Researcher: The target is a DUF1415 domain-containing protein from Bacteroidota, and the binder is a 65-residue minibinder. The site poses a mixed problem. Leu54, Phe92, Met96 and Leu99 offer greasy surface, but Glu55, Glu84, Glu94 and Glu95 lie among them, with Lys48 and Lys51 at one edge. A binder has to cover the nonpolar patches without stranding charge. Here are the sequences.

Target: MLSAKEKKEILQITRNWVETFIIGLNLCPFAKVPYEKNAVRFVIGEAKTMKGFLEIFAREIEFLEKNPTTETTLVILPALGKIELFQAFMQFCEEMIILNAWIQKYQIVSFHPLMRFEGIPTDSPQQLTGIAPYPILHILRVPSVESLGAQIKKDVQAENDKKLSQLAKEDVKKLWEKVLRK
Starting binder: MFEILKKVKGMNPEEILEEFKKSGLEPSKYFQQQLEKFGDSDEKTVLELVEAELFILFIYEKNNS

Backbone model:
């Protein structure tokens, strides 16, 4: 069990990451607007078993069902530092979405300290789009994603790749130092 | 409720999948992939995967009853 001090630190670092990388580099437009409206729910999920983590996911879906003013949820999962277990958890969450016919209501995005996208170099700045200070399950409302996608006239991924390619490695290092020092 | 969890102790991945089918449960494609990836791990890991799948099927039944 995390102490109150540890939870406060995790939440602060996660908010710093959202502001510095997600919003500051416009890496995920689906988080920027809800964050500015104070409509992002941050939750620290603690469990000791895969079932326990899936109970957290089910509970957070229920929260979103009952709380329409919450636009999106970031579930922070410090205990899933082993990337293979985190990926297994994410796959089970996808199974729950499919079986319960939530495919038109919710979708999920993963972030992880050890995230590596296949097909691009490991030191490529494009890897930043999946990297977070902690393992994070991001739960999005499909109508919100589709509404924003209808407003986007250009390929978001290509625009993000261009922005990231313009960053010097020292700029990226300073951004991470800013996230972690507060 | 989890009679299958007791039955599958000591079983290999193929035996576990057969036990699900005998019990009238359709194991998901994702669960089968997890068993292939982690099925040779220790028994605790395998039983956690089984428990996770049973929970998912329970939620499905709850939401579709």
């Amino acid at each position: 069990m995390l102490s109150a001090k540890e939870k406060k630190e995790i939440l602060q670092i996660t908010r710093n990451w959202v502001e510095t990388f997600i919003i500051g580099l416009n890496l995920c437009p689906f988080a920027k607007v809800p964050y500015e409206k104070n409509a992002v729910r941050f939750v620290i999920g603690e469990a000791k078993t895969m079932k326990g983590f899936l109970e957290i996911f089910a509970r957070e879906i229920e929260f979103l069902e009952k709380n329409p003013t919450t636009e999106t949820t970031l579930v922070i999962l410090p205990a899933l530092g082993k990337i293979e277990l985190f990926q297994a958890f994410m796959q089970f969450c996808e199974e729950m979405i499919i079986l319960n016919a939530w495919i038109q209501k919710y979708q999920i995005v993963s972030f992880h300290p050890l995230m590596r996208f296949e097909g691009i170099p490991t030191d490529s700045p494009q890897q930043l789009t999946g990297i977070a200070p902690y393992p994070i399950l991001h739960i999005l409302r499909v109508p919100s994603v589709e509404s924003l996608g209808a407003q986007i006239k250009k390929d978001v991924q290509a625009e993000n790749d261009k922005k990231l390619s313009q960053l010097a490695k020292e700029d990226v290092k300073k951004l991470w130092e800013k996230v972690l020092r507060k | 409720m989890f009679e299958i969890l007791k039955k599958v102790k000591g079983m290999n991945p193929e035996e576990i999948l057969e036990e699900f089918k005998k019990s009238g449960l359709e194991p998901s494609k994702y669960f089968q992939q997890q068993l292939e990836k982690f099925g040779d791990s220790d028994e605790k890991t395998v039983l956690e995967l089984v428990e996770a799948e049973l929970f998912i099927l329970f939620i499905y039944e709850k939401n579709n009853s």

Modeller: Keep in mind that these structures and outcomes are computed, not measured: each verdict on binding comes from how a structure prediction model scored the interface.

Researcher: What happens to binding if we go with Q34H/I56E?

Modeller: Nothing much; it is predicted to stay about the same, so the starting design remains the current lead. Binder Gln34, on helix 3, lies against target Ala88 and Phe92 and hydrogen-bonds to Gln91. His34 keeps those neighbours but loses the hydrogen bond. On helix 4, Ile56 sits among Leu54, Phe92, Glu95 and Met96; Glu56 gives up the first two, reaches Leu99 and brings like charge to Glu95. I would expect a cost, and the contacts don't show what offsets it.

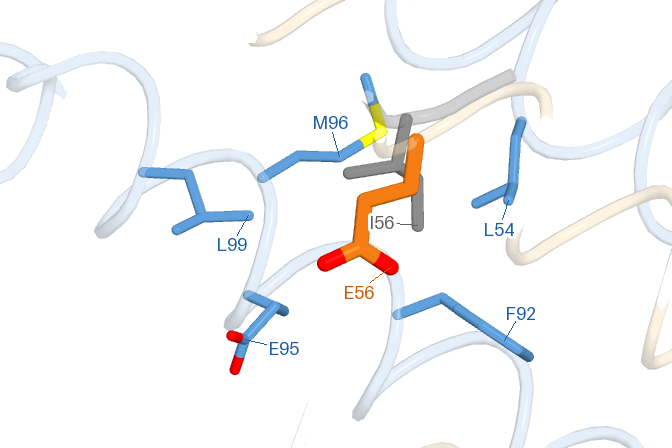
I56E, with the old side chain in gray, the new one in orange and target Leu54, Phe92, Glu95, Met96 and Leu99 in blue. Each close-up shows one of several predicted models, with close polar atoms joined by dashes; the description keeps to bonds found in a majority of the models.

Researcher: How's binding affected by K9E/Y60F?

Modeller: Positively, by prediction, and the pair becomes the current lead. Residue 9 is in a loop and has no lasting contact with the target in either form. Tyr60, on helix 4, rests on target Leu99, and Phe60 does the same without the hydroxyl. An aromatic ring is kept, but the contacts don't really explain the gain, or say which substitution brings it.

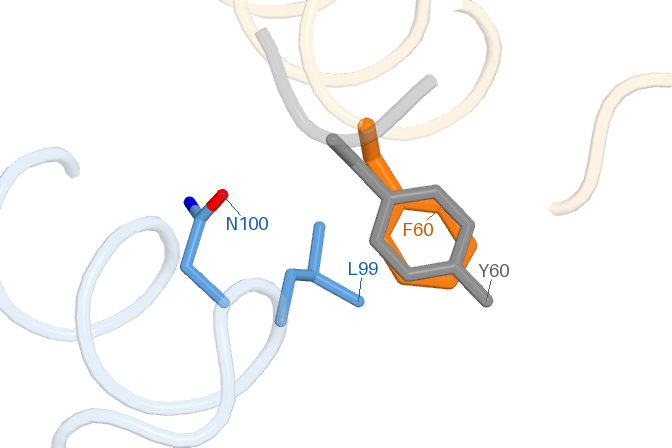
Y60F beside target Leu99 and Asn100.

Researcher: In the computational model, does E51D/F55L tighten or loosen the complex?

Modeller: It loosens the modelled complex, so the lead stays. Both residues are on helix 4. Glu51 lies along target Lys51, while the shorter Asp51 has only marginal contact with it. Leu55 still meets Lys51, Leu54 and Glu55, as Phe55 does, but without an aromatic ring. The acid's lost reach is a plausible reason, though the two changes can't be separated.

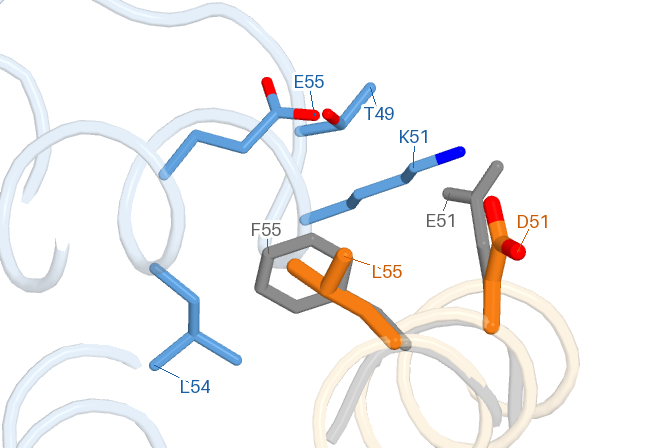
E51D and F55L near target Thr49, Lys51, Leu54 and Glu55.

Researcher: How does K37S/E53W look for binding?

Modeller: Poor; binding is predicted to weaken, and the lead is unchanged. On helix 3, Lys37 sits against target Glu84 and hydrogen-bonds to Gln87; Ser37 does neither. On helix 4, Glu53 is close to Glu95, a like-charge pairing, yet Trp53 makes only slight contact there. Binder Ser28 and Phe31 also lose their contacts with Glu95 and Phe92. Losing a positive charge beside Glu84 may contribute.

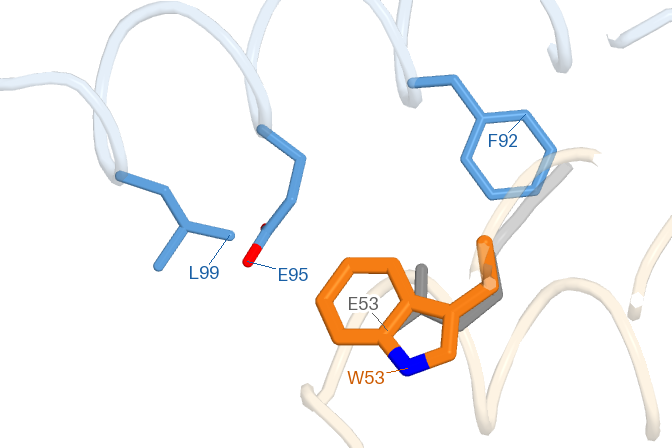
E53W near target Phe92, Glu95 and Leu99.

Researcher: What happens to binding if we go with L57V/F60R?

Modeller: It gets much weaker in the prediction, and the lead stays. The model no longer places the complex with confidence, so there are no new contacts to read. In the lead, Leu57 grazes target Glu95 and Leu99, while Phe60 covers Leu99. A likely problem is Arg60's charge against nonpolar Leu99, but L57V changes alongside it.

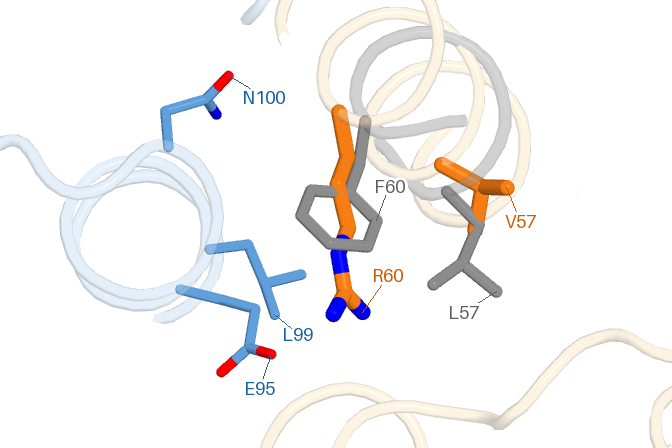
L57V and F60R near target Glu95, Leu99 and Asn100.

Researcher: How's binding affected by P13T/L25S/E53Q/I56K?

Modeller: Negatively, and by a large predicted margin; the lead is kept. Pro13 and Leu25 have no lasting target contact, Glu53 sits near like-charged Glu95, and Ile56 lies among Leu54, Phe92, Glu95 and Met96. With all four changed, the docked arrangement becomes uncertain. Nothing in the contacts says which substitution is responsible.

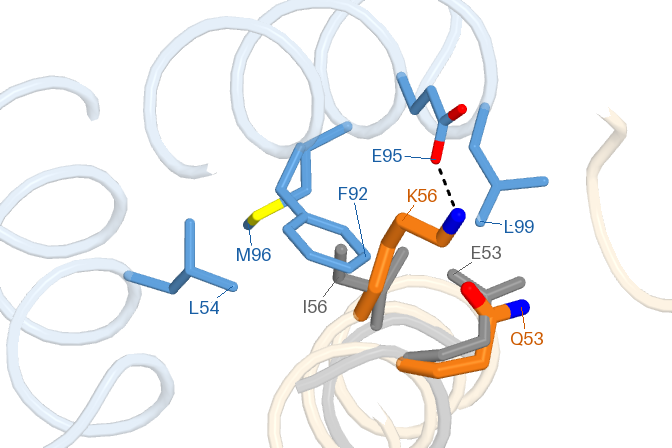
E53Q and I56K near target Leu54, Phe92, Glu95, Met96 and Leu99.

Researcher: Does E48G/E53L/F55W tighten or loosen the modelled complex?

Modeller: It loosens it severely, by prediction, so the lead holds. Glu48 touches target Thr49, Glu53 neighbours Glu95, and Phe55 fits against Lys51, Leu54 and Glu55. The model finds no reliable placement for the replacements. Trp55 is bulkier than Phe and may not fit, but the other two changes could matter as much.

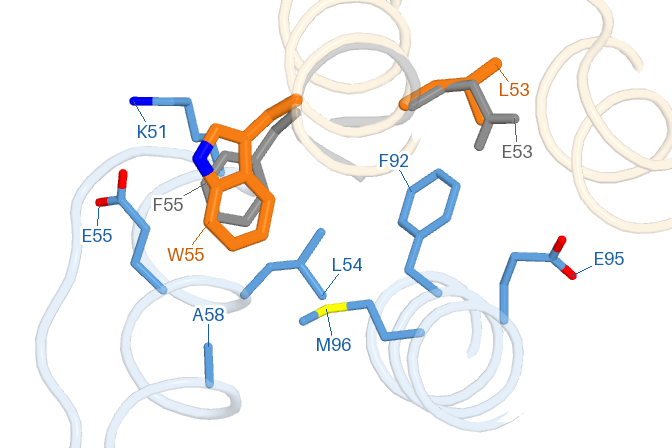
E53L and F55W near target Lys51, Leu54, Glu55, Ala58, Phe92, Glu95 and Met96.

Researcher: How does Y30H/Q33E/F38L look for binding?

Modeller: Unpromising: binding is predicted to weaken, and the lead stays. All three are on helix 3. Tyr30 lies against target Glu95 and Ile98, whereas His30 turns to Gln91 and Phe92. Glu33 loses a faint touch on Gln91, and Leu38 gives up Phe38's contacts with Glu84 and Leu85. His is smaller and more polar than Tyr, which may suit Ile98 less well, but the set is not separable.

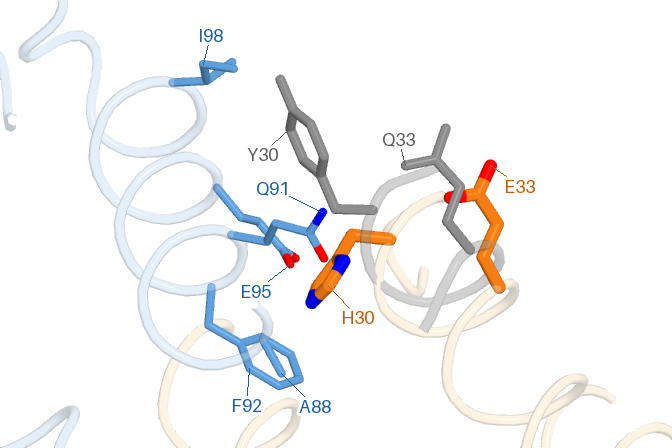
Y30H and Q33E near target Ala88, Gln91, Phe92, Glu95 and Ile98.

Researcher: What happens to binding if we go with M1P/F38L/I56K?

Modeller: It improves in the prediction, and all three substitutions go into the new lead. Residue 1 makes no lasting contact either way, and Leu38 again loses Glu84 and Leu85. Lys56 leaves Leu54 and Phe92 but keeps Glu95 and Met96, adds Leu99 and forms a salt bridge with Glu95. That opposite charge may help here, although I56K also appears in the failed set with P13T, L25S and E53Q.

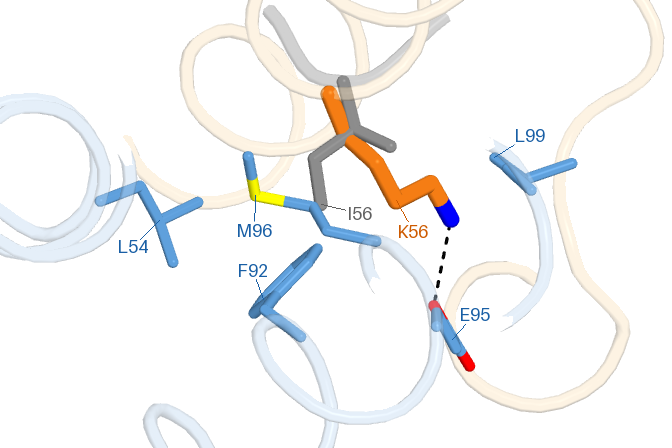
I56K near target Leu54, Phe92, Glu95, Met96 and Leu99.

Researcher: How's binding affected by E53I/F55Y?

Modeller: Very negatively, according to the model, so the lead is unchanged. Glu53 is the residue near like-charged Glu95, and Phe55 covers Lys51, Leu54 and Glu55. Neither replacement has a dependable position. Tyr55 would put a polar hydroxyl where Phe has none, perhaps poorly suited to Leu54, but Ile53 may be the cause instead.

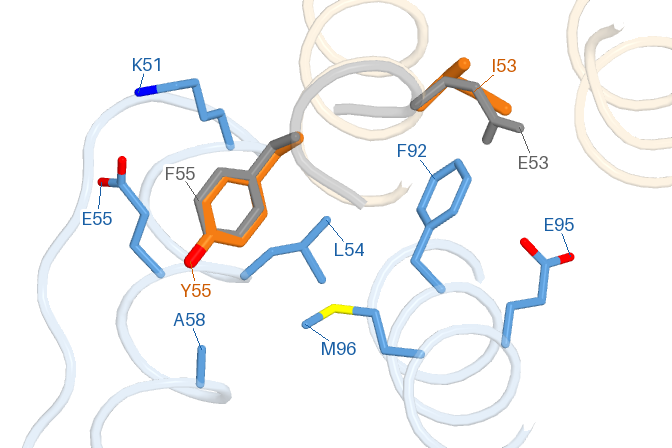
E53I and F55Y near target Lys51, Leu54, Glu55, Ala58, Phe92, Glu95 and Met96.

Researcher: Does Q32E/Q34V/K56V/F60Y tighten or loosen the complex in the model?

Modeller: It tightens the predicted complex, and all four enter the new lead. Residue 32 stays out of lasting contact. Gln34 has no stable contact in the previous lead, while Val34 settles against target Ala88, Gln91 and Phe92. Val56 gives up the salt bridge and Leu99 but regains Phe92, keeping Glu95 and Met96. Tyr60 holds Leu99 as Phe60 does. Small nonpolar Val side chains probably suit this greasy surface, though no single substitution is isolated.

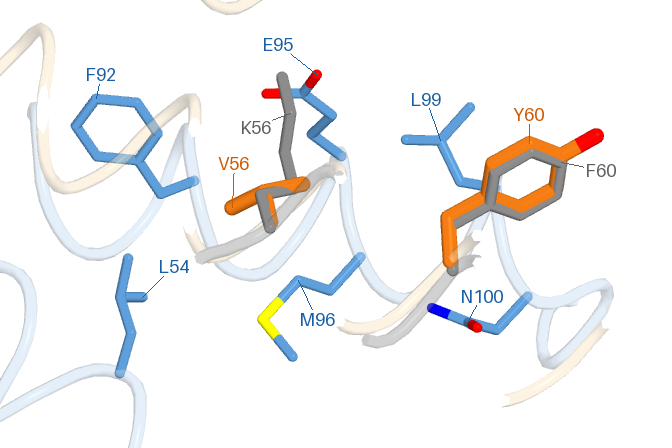
K56V and F60Y near target Leu54, Phe92, Glu95, Met96, Leu99 and Asn100.

Researcher: How does E48F/V56H look for binding?

Modeller: Very poor; a large loss of binding is predicted, and the lead stays. Glu48 contacts target Thr49, and Val56 sits against Phe92, Glu95 and Met96. The altered complex can't be placed reliably. His56 is more polar than Val, a possible mismatch with Phe92 and Met96, but Phe48 may share the blame.

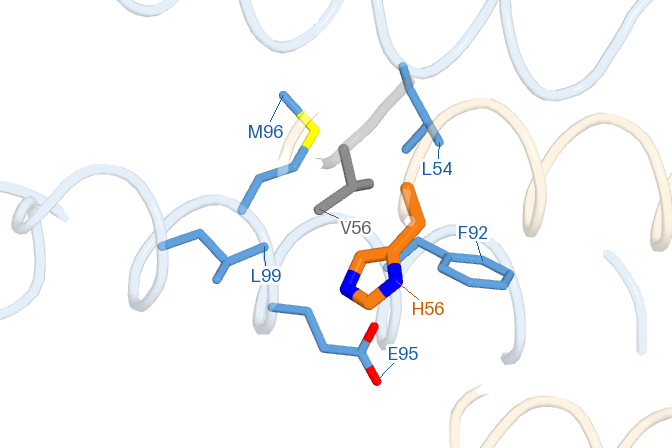
V56H near target Leu54, Phe92, Glu95, Met96 and Leu99.

Researcher: What happens to binding if we go with Y30H/A52V/Y60F?

Modeller: It becomes far weaker by prediction, so the lead is kept. Here the contacts are readable. His30 keeps Glu94 and Glu95 and meets Gln91, but loses Ile98. Val52 still touches Met50 and Phe92, as Ala52 does, and Phe60 still covers Leu99. Elsewhere on helix 4, Glu48 loses Thr49, Glu51 loses Lys51 and Phe55 loses Leu54. Val52's extra bulk may disturb that helix's fit.

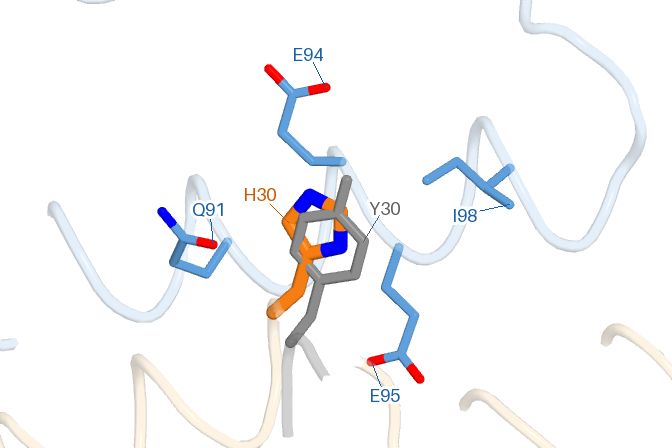
Y30H near target Gln91, Glu94, Glu95 and Ile98.

Researcher: How's binding affected by A52V/V56K?

Modeller: Negatively, with a large predicted drop; the lead remains. Ala52 normally sits against target Met50 and Phe92, and Val56 against Phe92, Glu95 and Met96. No trustworthy arrangement emerges for the pair. Crowding by the larger Val52 is again possible, but Lys56 also replaces a nonpolar contact with charge.

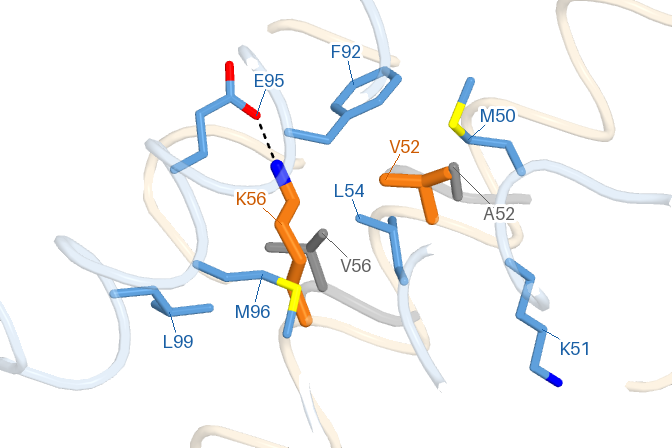
A52V and V56K near target Met50, Lys51, Leu54, Phe92, Glu95, Met96 and Leu99.

Researcher: Does Y30L/L49Y/V56A/L57M tighten or loosen the modelled complex?

Modeller: It loosens it greatly in the prediction, and the lead stands. Leu30 keeps Glu94 and Glu95 but loses Ile98. Tyr49 extends Leu49's contact with Phe92 to Met50, Leu85 and Ala88. Ala56 retains only Met96, and Met57 has just a faint touch on Leu99. Gln33 also loses its hydrogen bond to Gln91. Ala56 may be too small to cover Phe92, a loss that Tyr49's wider contact doesn't offset.

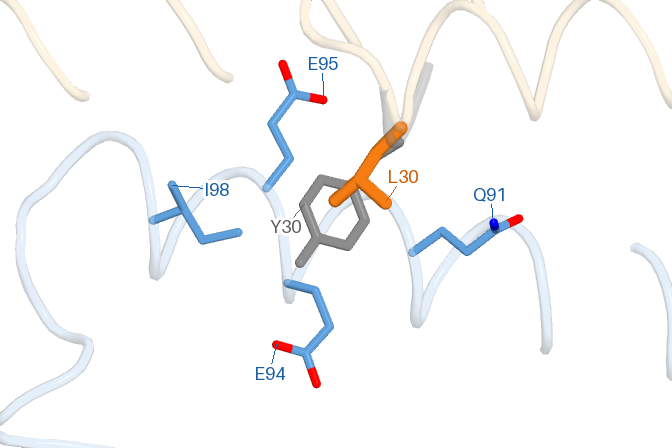
Y30L near target Gln91, Glu94, Glu95 and Ile98.

Researcher: How does E48F/E53G/V56S/L57V look for binding?

Modeller: Bad: binding is predicted to fall sharply, leaving the lead in place. These helix 4 positions normally meet Thr49 through Glu48, approach Glu95 through Glu53, cover Phe92 and Met96 through Val56, and brush Leu99 through Leu57. The model loses confidence in the whole arrangement. Small, polar Ser56 is a plausible weakness, but four changes together prevent a firm assignment.

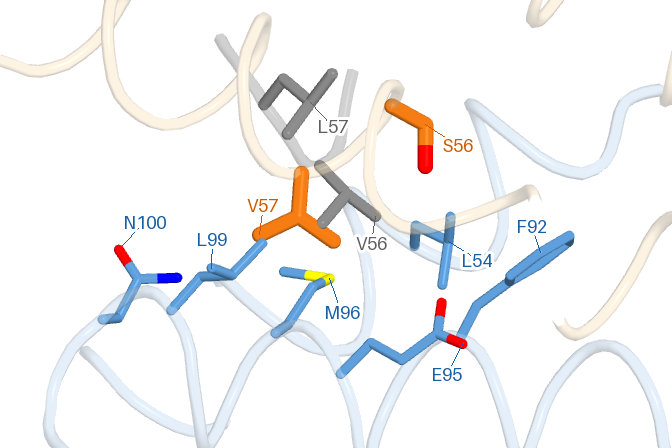
V56S and L57V near target Leu54, Phe92, Glu95, Met96, Leu99 and Asn100.

Researcher: What happens to binding if we go with A52V/V56K/Y60F?

Modeller: It gets far weaker, as predicted for A52V/V56K alone, and the lead is unchanged. Phe60 would retain a ring for Leu99, but adding it doesn't rescue the pair. With no confident placement, the contacts can't say whether Val52's bulk or Lys56's charge matters more.

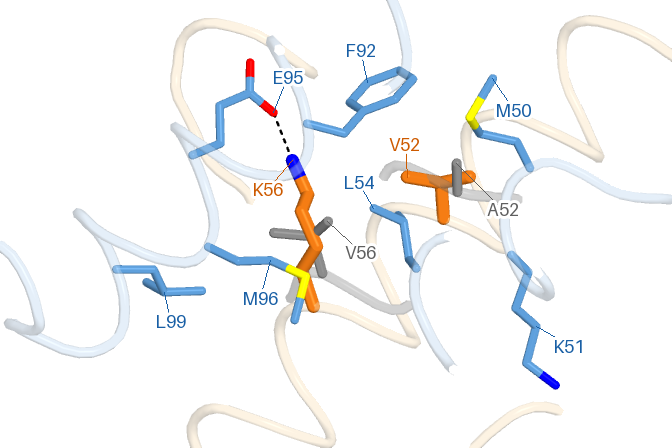
A52V and V56K near target Met50, Lys51, Leu54, Phe92, Glu95, Met96 and Leu99.

Researcher: How's binding affected by V34L/A52Y?

Modeller: Negatively, again by a wide predicted margin, so the lead stays. Val34 fits against Ala88, Gln91 and Phe92, and Ala52 against Met50 and Phe92. Both replacements are larger, and the model can't place them securely. Tyr52 is by far the bigger increase in size and may crowd the site, but Leu34 is not cleared.

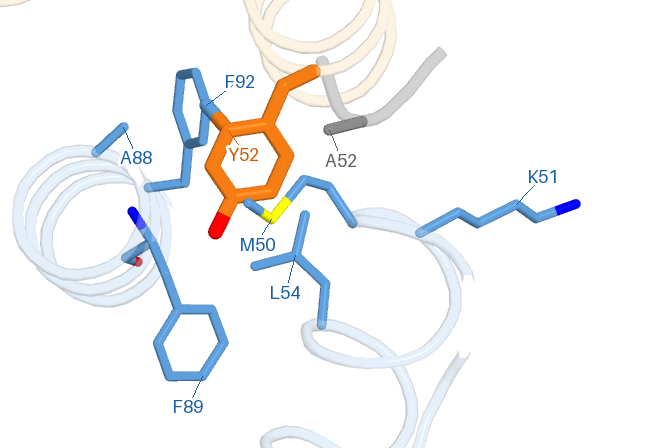
A52Y near target Met50, Lys51, Leu54, Ala88, Phe89 and Phe92.

Researcher: Which design finishes best, and what does this target want from a binder?

Modeller: The best is the lead set by Q32E/Q34V/K56V/F60Y, predicted to bind far better than the start. Overall it carries M1P, K9E, Q32E, Q34V, F38L and I56V, with Tyr60 restored.

Final binder: PFEILKKVEGMNPEEILEEFKKSGLEPSKYFEQVLEKLGDSDEKTVLELVEAELFVLFIYEKNNS

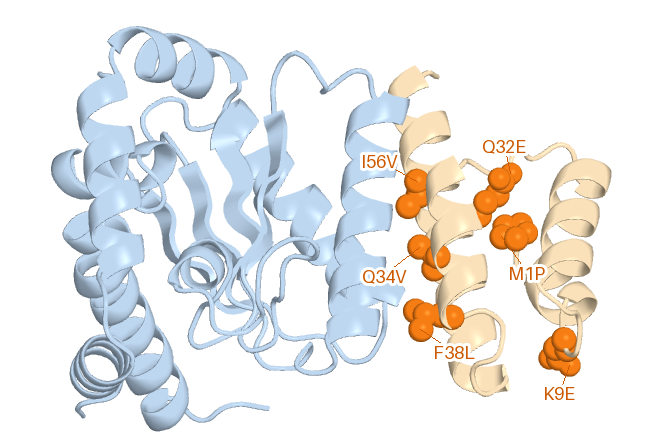
The whole final complex, with the target in pale blue, the binder in pale orange and the side chains that differ from the start as orange spheres.

Modeller: The predictions favor a nonpolar centre on helices 3 and 4. Val34 covers Ala88 and Phe92, and Val56 covers Phe92 and Met96. Position 56 tolerates Lys in one improved set, but from Val56, changes to His, Lys, Ala or Ser all come in losing sets. Ala52 looks best kept small, since every set with Val or Tyr there fails. An aromatic residue suits position 60 over Leu99; Phe and Tyr both appear in improved designs, while Arg comes in a failed one.

Around that centre, they favor keeping Tyr30 by Glu94, Glu95 and Ile98, Phe55 by Lys51 and Leu54, and Glu51 by Lys51. Glu53 is worth keeping too, despite its like-charged neighbour Glu95, because no set that replaces it improves. The things to avoid are bulk at 52, a charge at 60 and small or polar side chains in place of Val56. Most of these substitutions were combined, so these are leanings to test one at a time, not settled rules.